# Fitting an antibody to the helical face of a NIPSNAP protein

A tryptophan sits in the helical stretch at the center of this site, with other aromatic residues and an aspartate nearby and a run of lysines beyond. The target is a bacterial NIPSNAP domain-containing protein, and the binder is an antibody Fv. All structures and outcomes here are computed, and no affinity has been measured.

Target: MFYFVSFNPRERAKRDQIVEAYRRYARHFEKKIPQFKLVGFYSRSVLLGSRPHYLAIWEFSDYSNLDEWNKVFAKDKEGQKLAKALGDLATDWEAKVMSNLI

Starting design: VH: EVQLVESGGGLIQPGGSLRLSCAASGLTLGNFGMSWVRQAPGKGLEWVSVLWLTGTTEYAGSVKGRFTISRDNSKNTLYLQMNSLRAEDTAVYYCARDNMGFRMDVWGQGTTVTVSS VL: DIQMTQSPSSLSASVGDRVTITCRASQSDDNLVNWYQQKPGKAPKLLIYADELLESGVPSRFSGSGSGTDFTLTISSLQPEDFATYYCQQFDDYSGWTFGPGTKVDIK

A model of the two together, with the target as the first chain:
């Protein structure tokens, strides 16, 4: 199963800032919750598409991993600091859970 | 632009039932945990129930077995079914986005439930 | 079950004063505390989360601190619009959310 997270940059947020903030965030959560693995972090191609500007894809086994992630995160001050740093750079957050069909 | 609007409150006798609704706009309810919080007249805030992203539910001890939280993602609406109502359930009921299980960052304006003979 | 207490239950202060509100959890370990402001007739508004993180759009005169079982909300220079009741809150994996009883701040 996959957790898709998308967002747009805030005004004046630079790509390098967003990439570094997301790298720190993802590295922290891969250690904290090893059931979640980052598949990739992508930006919109200037040739194709409009929104969203950034996309992260996480892989996990089942819905119980997502509930566990939420409960761990709720008590994780360092994780919340990293999420805030990212949220200061980003807006229009959307998330969805997707399954493979092929 | 993100907004939560509660409805379905009213006056009801003890033992009665009510269903509260919380309509969301500017956010997709299925992406977040959602909570109900109530406030009795002149009293503090009391958490009532949460519906997690996965459909897992939790309830305060005072309402467990009587209240049921649910959502309809196609209508982007959260519900609280309240059965066997008691006078102590009299309160303003707020719905709130329980952002990833660690803070309630968006609140509705509340709907009033009065349980009285 | 985690229980929250708040001190004082109410206070009066002048514009410009430093105000400190405390919140105590009945158990230590892993408690992150959020702070909410509620004005009369209005829904609560999130101010501080994870003990010390300022919610977007909240004035910098608000700050949070604490660890273990003891947490504080500080208003560095009280303004007229800060007349409200303030609630602390924590999350417990097994019992859900718990709010403190509230602290009412009156402006003289």
């Amino acid at each position: 199963m996959f957790y898709f997270v998308s967002f747009n940059p805030r005004e004046r947020a630079k790509r390098d800032q967003i990439v570094e903030a997301y790298r720190r965030y993802a590295r922290h959560f891969e250690k904290k919750i090893p059931q979640f693995k980052l598949v990739g972090f992508y930006s919109r191609s200037v040739l194709l598409g409009s929104r969203p500007h950034y996309l992260a894809i996480w892989e996990f086994s089942d819905y119980s991993n997502l509930d566990e992630w939420n409960k761990v995160f709720a008590k994780d001050k360092e994780g919340q600091k990293l999420a805030k740093a990212l949220g200061d750079l980003a807006t229009d957050w959307e998330a969805k859970v997707m399954s493979n069909l092929i | 632009e993100v907004q939560l609007v509660e409805s379905g409150g009213g006056l009801i006798q003890p033992g009665g039932s009510l269903r509260l609704s919380c309509a969301a706009s500017g956010l997709t309810l299925g992406n977040f945990g959602m909570s109900w919080v109530r406030q009795a007249p002149g009293k503090g805030l009391e958490w009532v129930s949460v519906l997690w992203l996965t459909g897992t539910t939790e309830y305060a001890g005072s309402v467990k077995g009587r209240f049921t939280i649910s959502r309809d993602n196609s209508k982007n609406t959260l519900y609280l079914q309240m059965n066997s109502l008691r006078a102590e359930d009299t309160a303003v009921y707020y719905c709130a986005r329980d952002n990833m299980g660690f803070r309630m960052d968006v609140w509705g304006q509340g709907t009033t439930v009065t349980v009285s003979s | 079950d985690i229980q929250m207490t708040q001190s004082p239950s109410s206070l009066s202060a002048s514009v410009g004063d430093r105000v400190t509100i405390t919140c105590r959890a009945s158990q230590s370990d892993d408690n992150l505390v959020n702070w909410y402001q509620q004005k009369p007739g209005k829904a609560p508004k999130l101010l501080i989360y994870a003990d010390e993180l300022l919610e977007s759009g909240v004035p910098s005169r608000f700050s949070g601190s604490g660890s273990g079982t003891d947490f504080t909300l500080t208003i560095s220079s009280l303004q007229p619009e800060d007349f409200a009741t303030y609630y602390c809150q924590q999350f417990d994996d097994y019992s859900g959310w718990t709010f403190g009883p509230g602290t009412k701040v009156d402006i003289k």

Numbering runs sequentially along each chain. Antibody residues are marked heavy or light, and all others belong to the target. Each trial is compared with the parent, the leading design at that point.

At the start, heavy CDR-H2 meets Tyr63, Leu66 and Asp67, while CDR-H3 covers Trp69, Phe73 and Ala74. The light chain faces Lys75, Lys77, Gln80, Lys81 and Lys84.

## Trial 1

Q: Are heavy N31F, L53N and G101N together positive, negative or null for predicted affinity?

A: Null, most likely. In CDR-H1, heavy Phe31 trades a hydrogen bond to the Ala95 backbone for packing against that residue. Heavy Asn53 gives up nonpolar contact with Leu66 and hydrogen-bonds to Asn70, as does heavy Asn101. Gains and losses may cancel, and the parent stays.

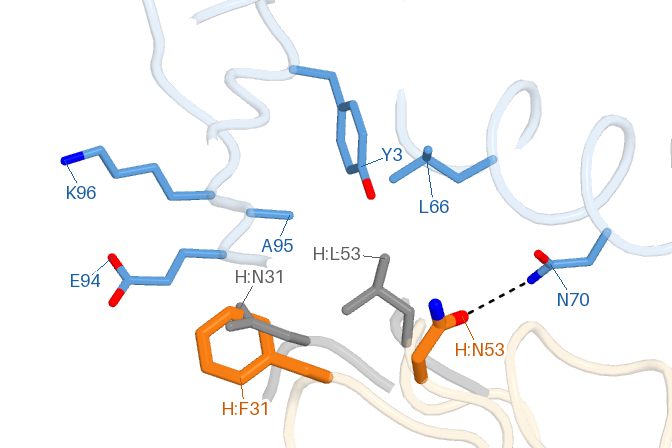
Heavy N31F and L53N near Leu66, Asn70 and Ala95, with old side chains in gray, new ones in orange and target residues in blue. Only one of the repeated predictions is pictured each time, with dashes for its possible hydrogen bonds; the description keeps to bonds found in a majority of the models.

## Trial 2

Q: Can I order heavy T54I with light Y49D and D51K without worrying about predicted binding?

A: No, predicted binding drops sharply. The complex cannot be placed reliably, so only the old contacts offer clues. Heavy Thr54 hydrogen-bonds to Asp67, which isoleucine's side chain cannot do. Light Tyr49, in the framework, rests against Lys84, and light Asp51 forms a salt bridge with Lys77. A lysine there would plausibly be repelled.

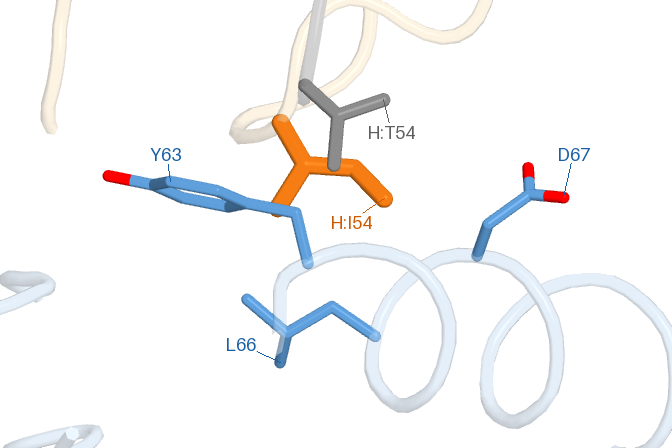
Heavy T54I with Tyr63, Leu66 and Asp67.

## Trial 3

Q: My budget covers only predicted improvements. Does heavy G101Y with light D51K and L54Y qualify?

A: It doesn't; modelled binding falls steeply, again without a trustworthy pose. Heavy Gly101 has no stable contact in the parent, and light Leu54 bonds to Lys84 through its backbone. The charge reversal opposite Lys77 is shared with trial 2, making it a suspect, though the two new tyrosines could also be responsible.

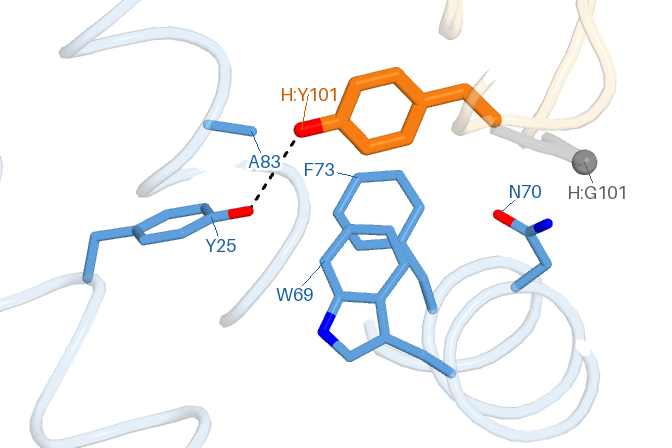
Heavy G101Y with Trp69, Asn70 and Phe73.

## Trial 4

Q: Can heavy G101H with light L53V and D93A be regarded as beneficial for modelled target engagement?

A: No, the set is predicted to be strongly detrimental. Light Leu53 spans Gln80, Lys81 and Lys84, whereas the shorter valine keeps only the lysines. Light Ala93 loses the aspartate's faint contact with Lys71 and Lys75, heavy His101 finds no steady partner, and light Glu52 gains packing against Lys81. These small shifts don't fully explain so large a drop.

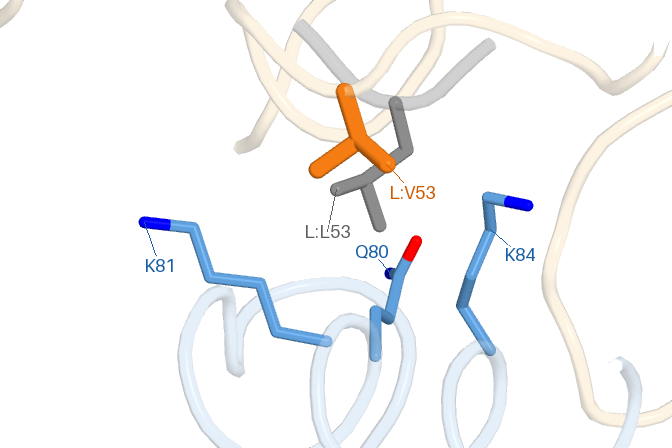
Light L53V with Gln80, Lys81 and Lys84.

## Trial 5

Q: For heavy T54V and M100F with light L53F, which way does predicted binding move?

A: Downward, and a long way, with no dependable pose to inspect. Valine has threonine's shape but lacks the hydroxyl that can bond to Asp67. Rigid rings also replace heavy Met100 against Trp69 and light Leu53 against Gln80, Lys81 and Lys84. Either lost polarity or crowding could contribute.

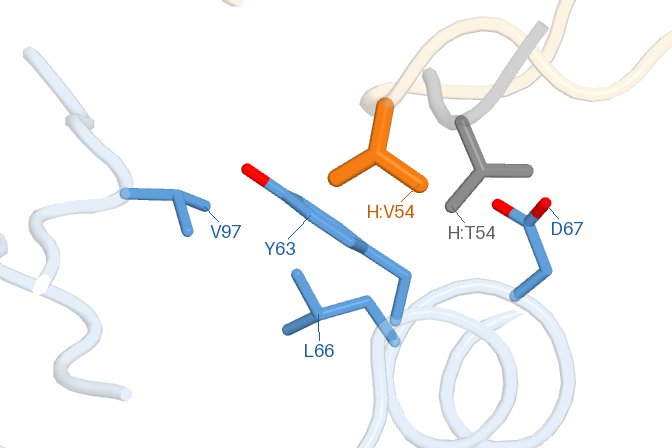
Heavy T54V with Tyr63, Leu66 and Asp67.

## Trial 6

Q: How do heavy T56K and F102L with light Y94S rate for predicted affinity: positive, negative or null?

A: Most likely null. Heavy Leu102 retains the phenylalanine's contacts with Phe73 and Ala74 and adds Gln80. Heavy Lys56 loses the threonine's hydrogen bond to Asp67 without forming a salt bridge, and heavy Thr54 loses its bond too. Light position 94 stays unengaged. These side-chain bonds to Asp67 seem dispensable, at least in this combination.

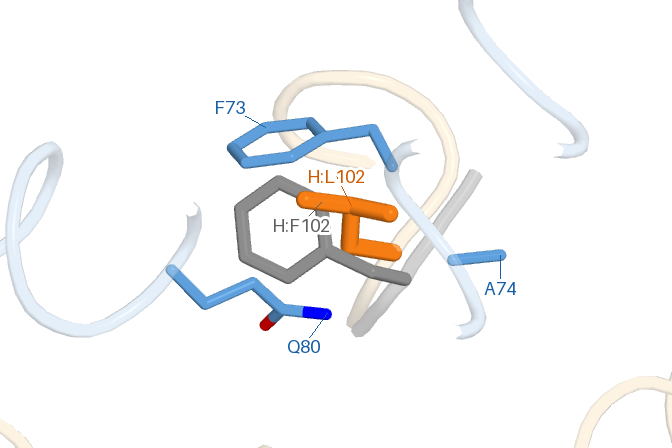
Heavy F102L with Phe73, Ala74 and Gln80.

## Trial 7

Q: Can I order heavy F102Q with light N31D and expect to keep binding?

A: Yes, predicted binding holds steady. Heavy Gln102 keeps Phe73 and exchanges Ala74 for Gln80, so a ring appears optional here. Light Asp31 forms a salt bridge with Lys75, where the asparagine had no lasting contact. The charges match, but the pair brings no net gain and the parent remains.

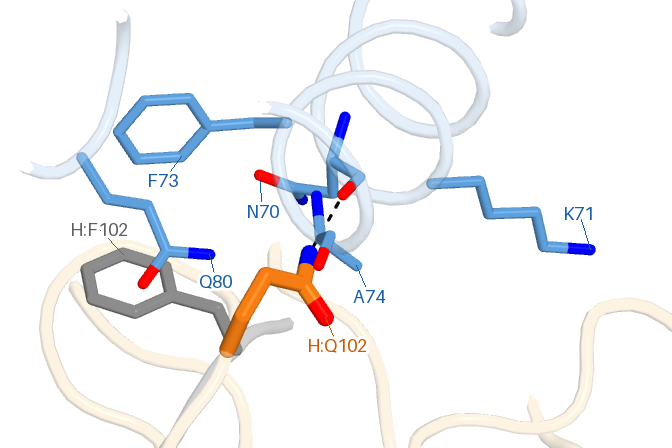
Heavy F102Q with Phe73, Ala74 and Gln80.

## Trial 8

Q: If I pay only for predicted gains, does heavy E58N with light Y49F make the cut?

A: It doesn't; computed binding is flat. Light Phe49 lies against Lys84 as the tyrosine does, suggesting the hydroxyl matters little. Heavy Asn58 loses a marginal contact with Lys71. Elsewhere, hydrogen bonds appear from heavy Thr28 to Glu94 and light Ser56 to Asp88, while heavy Thr54 slips off Tyr63 and light Leu53 off Lys84.

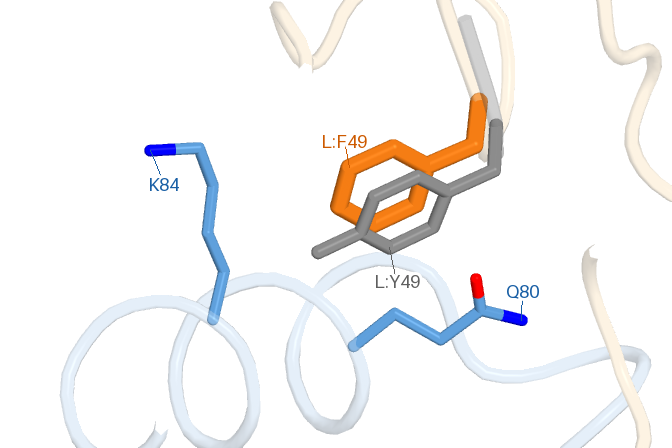
Light Y49F with Gln80 and Lys84.

## Trial 9

Q: Is heavy T54L with light F91D expected to benefit engagement of the target?

A: No, the prediction is strongly detrimental. Heavy Leu54 keeps Tyr63 and Leu66 but loses both packing and hydrogen bonding with Asp67. Light Asp91 only grazes Ala74 and Lys75, where the phenylalanine grazed Ala74. A bulky, nonpolar side chain may sit poorly beside Asp67, though removing the light-chain ring could also be costly.

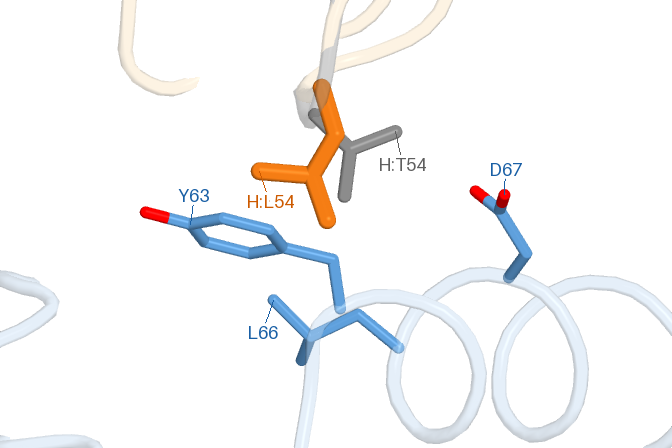
Heavy T54L with Tyr63, Leu66 and Asp67.

## Trial 10

Q: In which direction do heavy T54A and M100A move computed binding?

A: Upward: predicted binding improves, and this design becomes the parent. Heavy Ala54 gives up Leu66 and the hydroxyl's bond but stays against Tyr63 and Asp67. The backbone at heavy positions 53, 54 and 56 now hydrogen-bonds to Asp67, suggesting that a smaller side chain lets the loop close around the carboxylate. Heavy Ala100 touches Phe73 in place of methionine's Trp69. Either change could drive the gain.

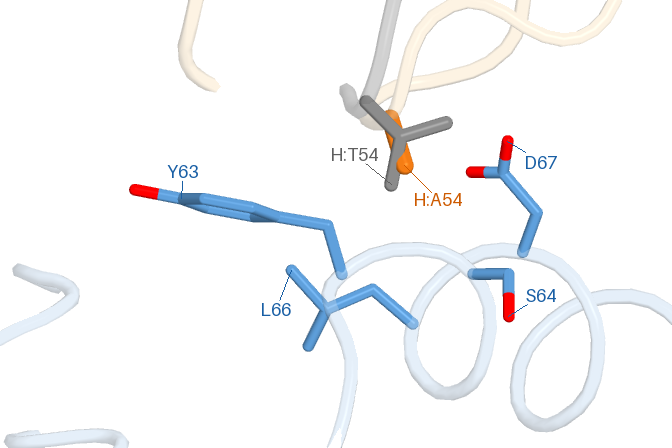
Heavy T54A with Tyr63, Ser64, Leu66 and Asp67.

## Trial 11

Q: Would you call heavy N31L with N99G positive, negative or null for modelled affinity?

A: Null is the likeliest call. Heavy Leu31 only brushes Ala95, just as the asparagine does in this parent, and heavy Gly99 picks up a faint contact with Asn70. Heavy Ala54 gains Ser64, while heavy Thr56 lets go of Asp67. Neither change is kept.

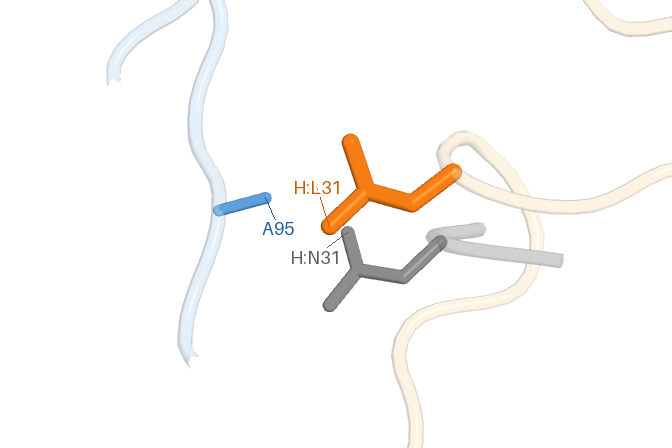
Heavy N31L with Ala95.

## Trial 12

Q: Can I order heavy N31L, L53I and A54S without fearing a loss in predicted binding?

A: Yes, binding is expected to improve, and all three enter the parent. Heavy Ile53 adds packing against Tyr63 and Asp67 to its Leu66 contact. Heavy Ser54 nestles against Tyr63 and Ser64 and bonds to Asp67 through both backbone and hydroxyl, offering polarity with little bulk. Heavy Leu31 settles onto Ala95 and light Asp30 onto Lys75, while heavy Thr56 leaves Asp67. N31L brought no gain in trial 11's pairing, which tentatively points to CDR-H2.

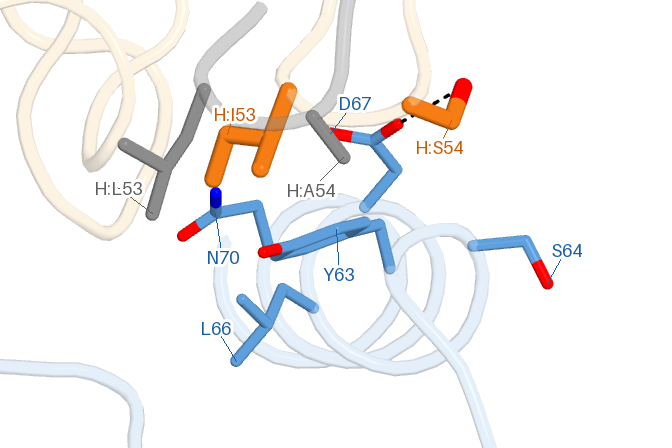
Heavy L53I and A54S with Tyr63, Ser64, Leu66 and Asp67.

## Trial 13

Q: I can afford only variants predicted to bind better. Does heavy G101A with light L54F and D93Y qualify?

A: It doesn't; computed binding goes far down. Heavy Ala101 presses against Phe73, Ala74 and Gln80, which glycine merely skims, and heavy Arg103 gains a hydrogen bond to Gln80. Light Tyr93 trades a Lys75 salt bridge for packing against Lys71, and light Asp30 also loses Lys75. Light position 54 remains marginal at Lys84. Lost charge pairing or a strained CDR-H3 might outweigh the added contacts.

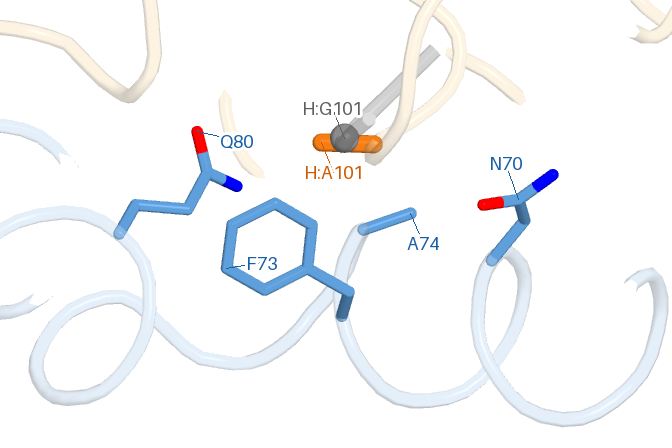
Heavy G101A with Phe73, Ala74 and Gln80.

## Trial 14

Q: Can heavy G33P with light F91Y and Y94N be considered beneficial for predicted engagement?

A: Yes, the set is modelled as beneficial and becomes the parent. Heavy Pro33 rests against Asn70, where glycine made no steady contact, and its ring may also stiffen CDR-H1. Light Tyr91 just reaches Lys71, light position 94 stays clear of the target, and light Asp30 loses Lys75. Proline makes the clearest new contact, but its effect is not isolated.

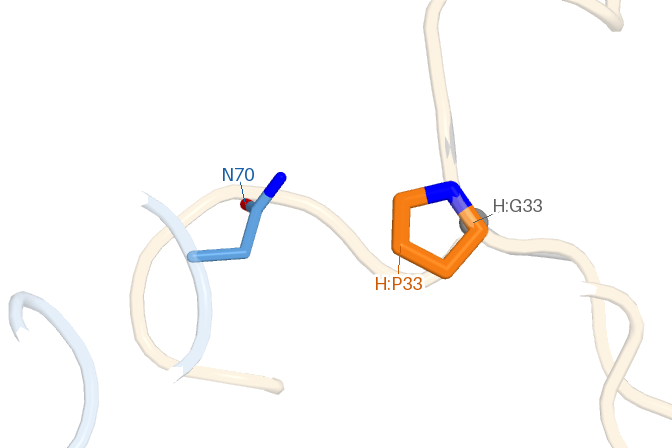
Heavy G33P with Asn70.

## Trial 15

Q: For heavy A100F and G101I with light L54Y, what is the direction of any predicted change?

A: Downward: modelled binding deteriorates severely. Heavy Phe100 keeps Trp69 and reaches Tyr3 but loses the parent alanine's Phe73 contact. Heavy Ile101 leans on Phe73 and Gln80, which glycine only skims. Light Tyr54 loses the backbone bond to Lys84, while heavy Glu58 gains a salt bridge with Lys71. The extra CDR-H3 bulk may push the antibody out of position.

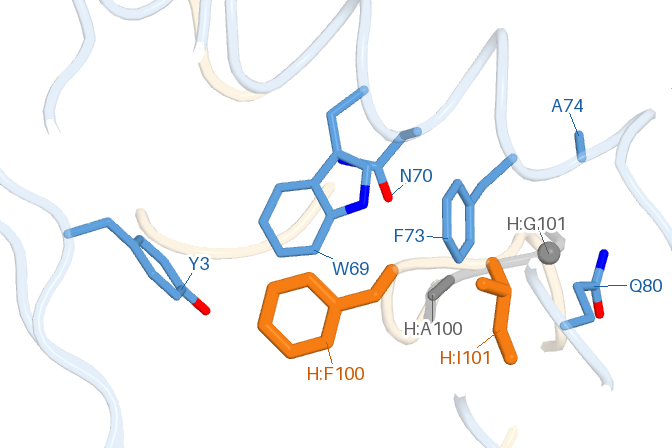
Heavy A100F and G101I with Tyr3, Trp69, Phe73 and Gln80.

## Trial 16

Q: Rate heavy P33A with light L53I and L54F for predicted affinity: positive, negative or null?

A: Negative, most likely. Heavy Ala33 loses proline's contact with Asn70. Light Ile53 keeps leucine's partners, but light Phe54 loses the backbone bond to Lys84. Heavy Ala100 leaves Trp69, and the salt bridge from light Asp93 to Lys75 breaks. New contacts from heavy Ile53 to Asp67 and light Leu32 to Ala74 apparently don't compensate.

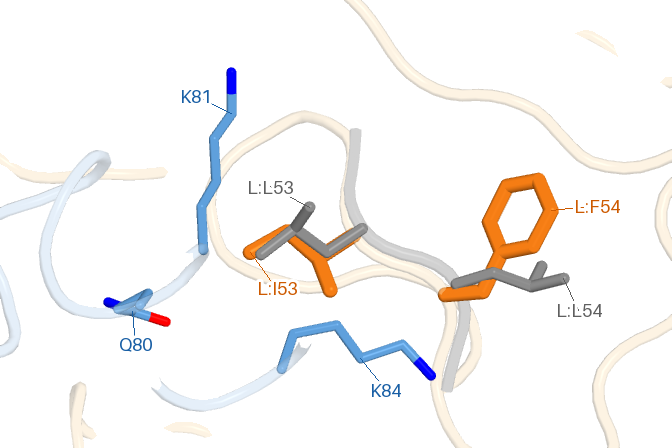
Light L53I and L54F with Gln80, Lys81 and Lys84.

## Trial 17

Q: Can I order heavy I53L and S54T without worrying about modelled binding?

A: No, predicted binding drops. Both changes restore starting residues. Heavy Leu53 keeps Leu66 but loses Tyr63, while heavy Thr54 retains serine's hydrogen bonds and adds packing against Asp67. With the bonds intact, the cost probably lies in shape, through the lost tyrosine contact or threonine's extra methyl. The parent keeps its isoleucine and serine.

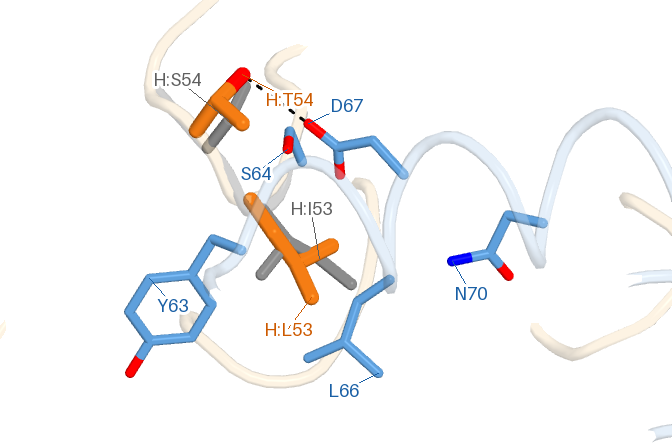
Heavy I53L and S54T with Tyr63, Ser64, Leu66 and Asp67.

## Trial 18

Q: With funds only for predicted improvements, does heavy F102S with light D93W qualify?

A: It doesn't; expected binding is flat. Heavy Ser102 keeps Ala74 but loses Asn70 and Lys71. Light Trp93 replaces the Lys75 salt bridge with packing against that lysine. Heavy Gly101 gains a backbone hydrogen bond to Asn70, and light Tyr91 meets Ala74, perhaps offsetting the losses. Since this salt bridge can go without a net cost, it may not explain trials 13 and 16.

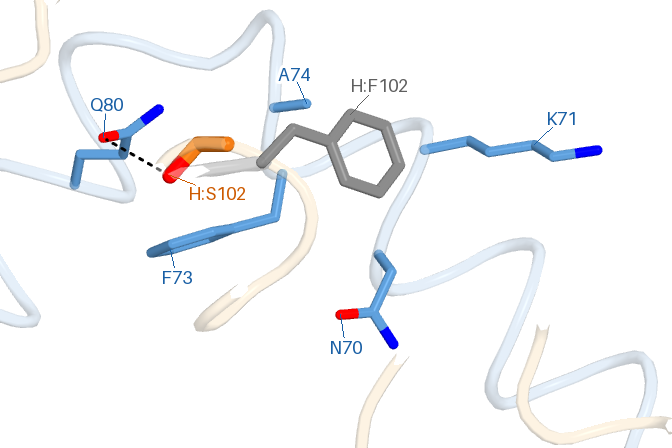
Heavy F102S with Asn70, Lys71 and Ala74.

## What this target wants

The best design comes from trial 14, with a confidently modelled interface and far better predicted binding than the start. It carries heavy N31L, G33P, L53I, T54S and M100A, plus light F91Y and Y94N.

Final design: VH: EVQLVESGGGLIQPGGSLRLSCAASGLTLGLFPMSWVRQAPGKGLEWVSVLWISGTTEYAGSVKGRFTISRDNSKNTLYLQMNSLRAEDTAVYYCARDNAGFRMDVWGQGTTVTVSS VL: DIQMTQSPSSLSASVGDRVTITCRASQSDDNLVNWYQQKPGKAPKLLIYADELLESGVPSRFSGSGSGTDFTLTISSLQPEDFATYYCQQYDDNSGWTFGPGTKVDIK

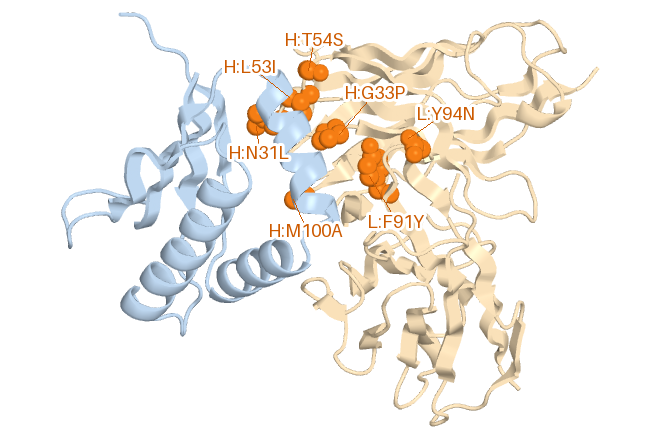
The whole final complex, with the target in pale blue, the binder in pale orange and side chains that differ from the start as orange spheres.

Every trial combines changes, so preferences at single positions are inferences. In CDR-H2, the predictions favor a close fit around Asp67: heavy Ile53 against Tyr63 and Leu66, a small residue at heavy 54, preferably serine, and backbone hydrogen bonds from both. Heavy Trp52 lies alongside, against Asp67 and Lys71. In CDR-H1, they favor heavy Pro33 against Asn70, with heavy Leu31 resting on Ala95.

In CDR-H3, they favor a small heavy Ala100 against Trp69 and Phe73, followed by glycine, although asparagine is tolerated at heavy 101 in one combination. Heavy 102 appears permissive. Along the lysines, they favor keeping acidic light Asp51 and Glu52 opposite Lys77 and Lys81, light Leu53 across Gln80, Lys81 and Lys84, and light Leu54 with its backbone bond to Lys84.

The changes to avoid are those seen only in designs with weaker predicted binding. Chief among them are isoleucine, valine or leucine at heavy 54, phenylalanine at heavy 100, lysine at light 51, and aromatic rings at heavy 101 or light 54.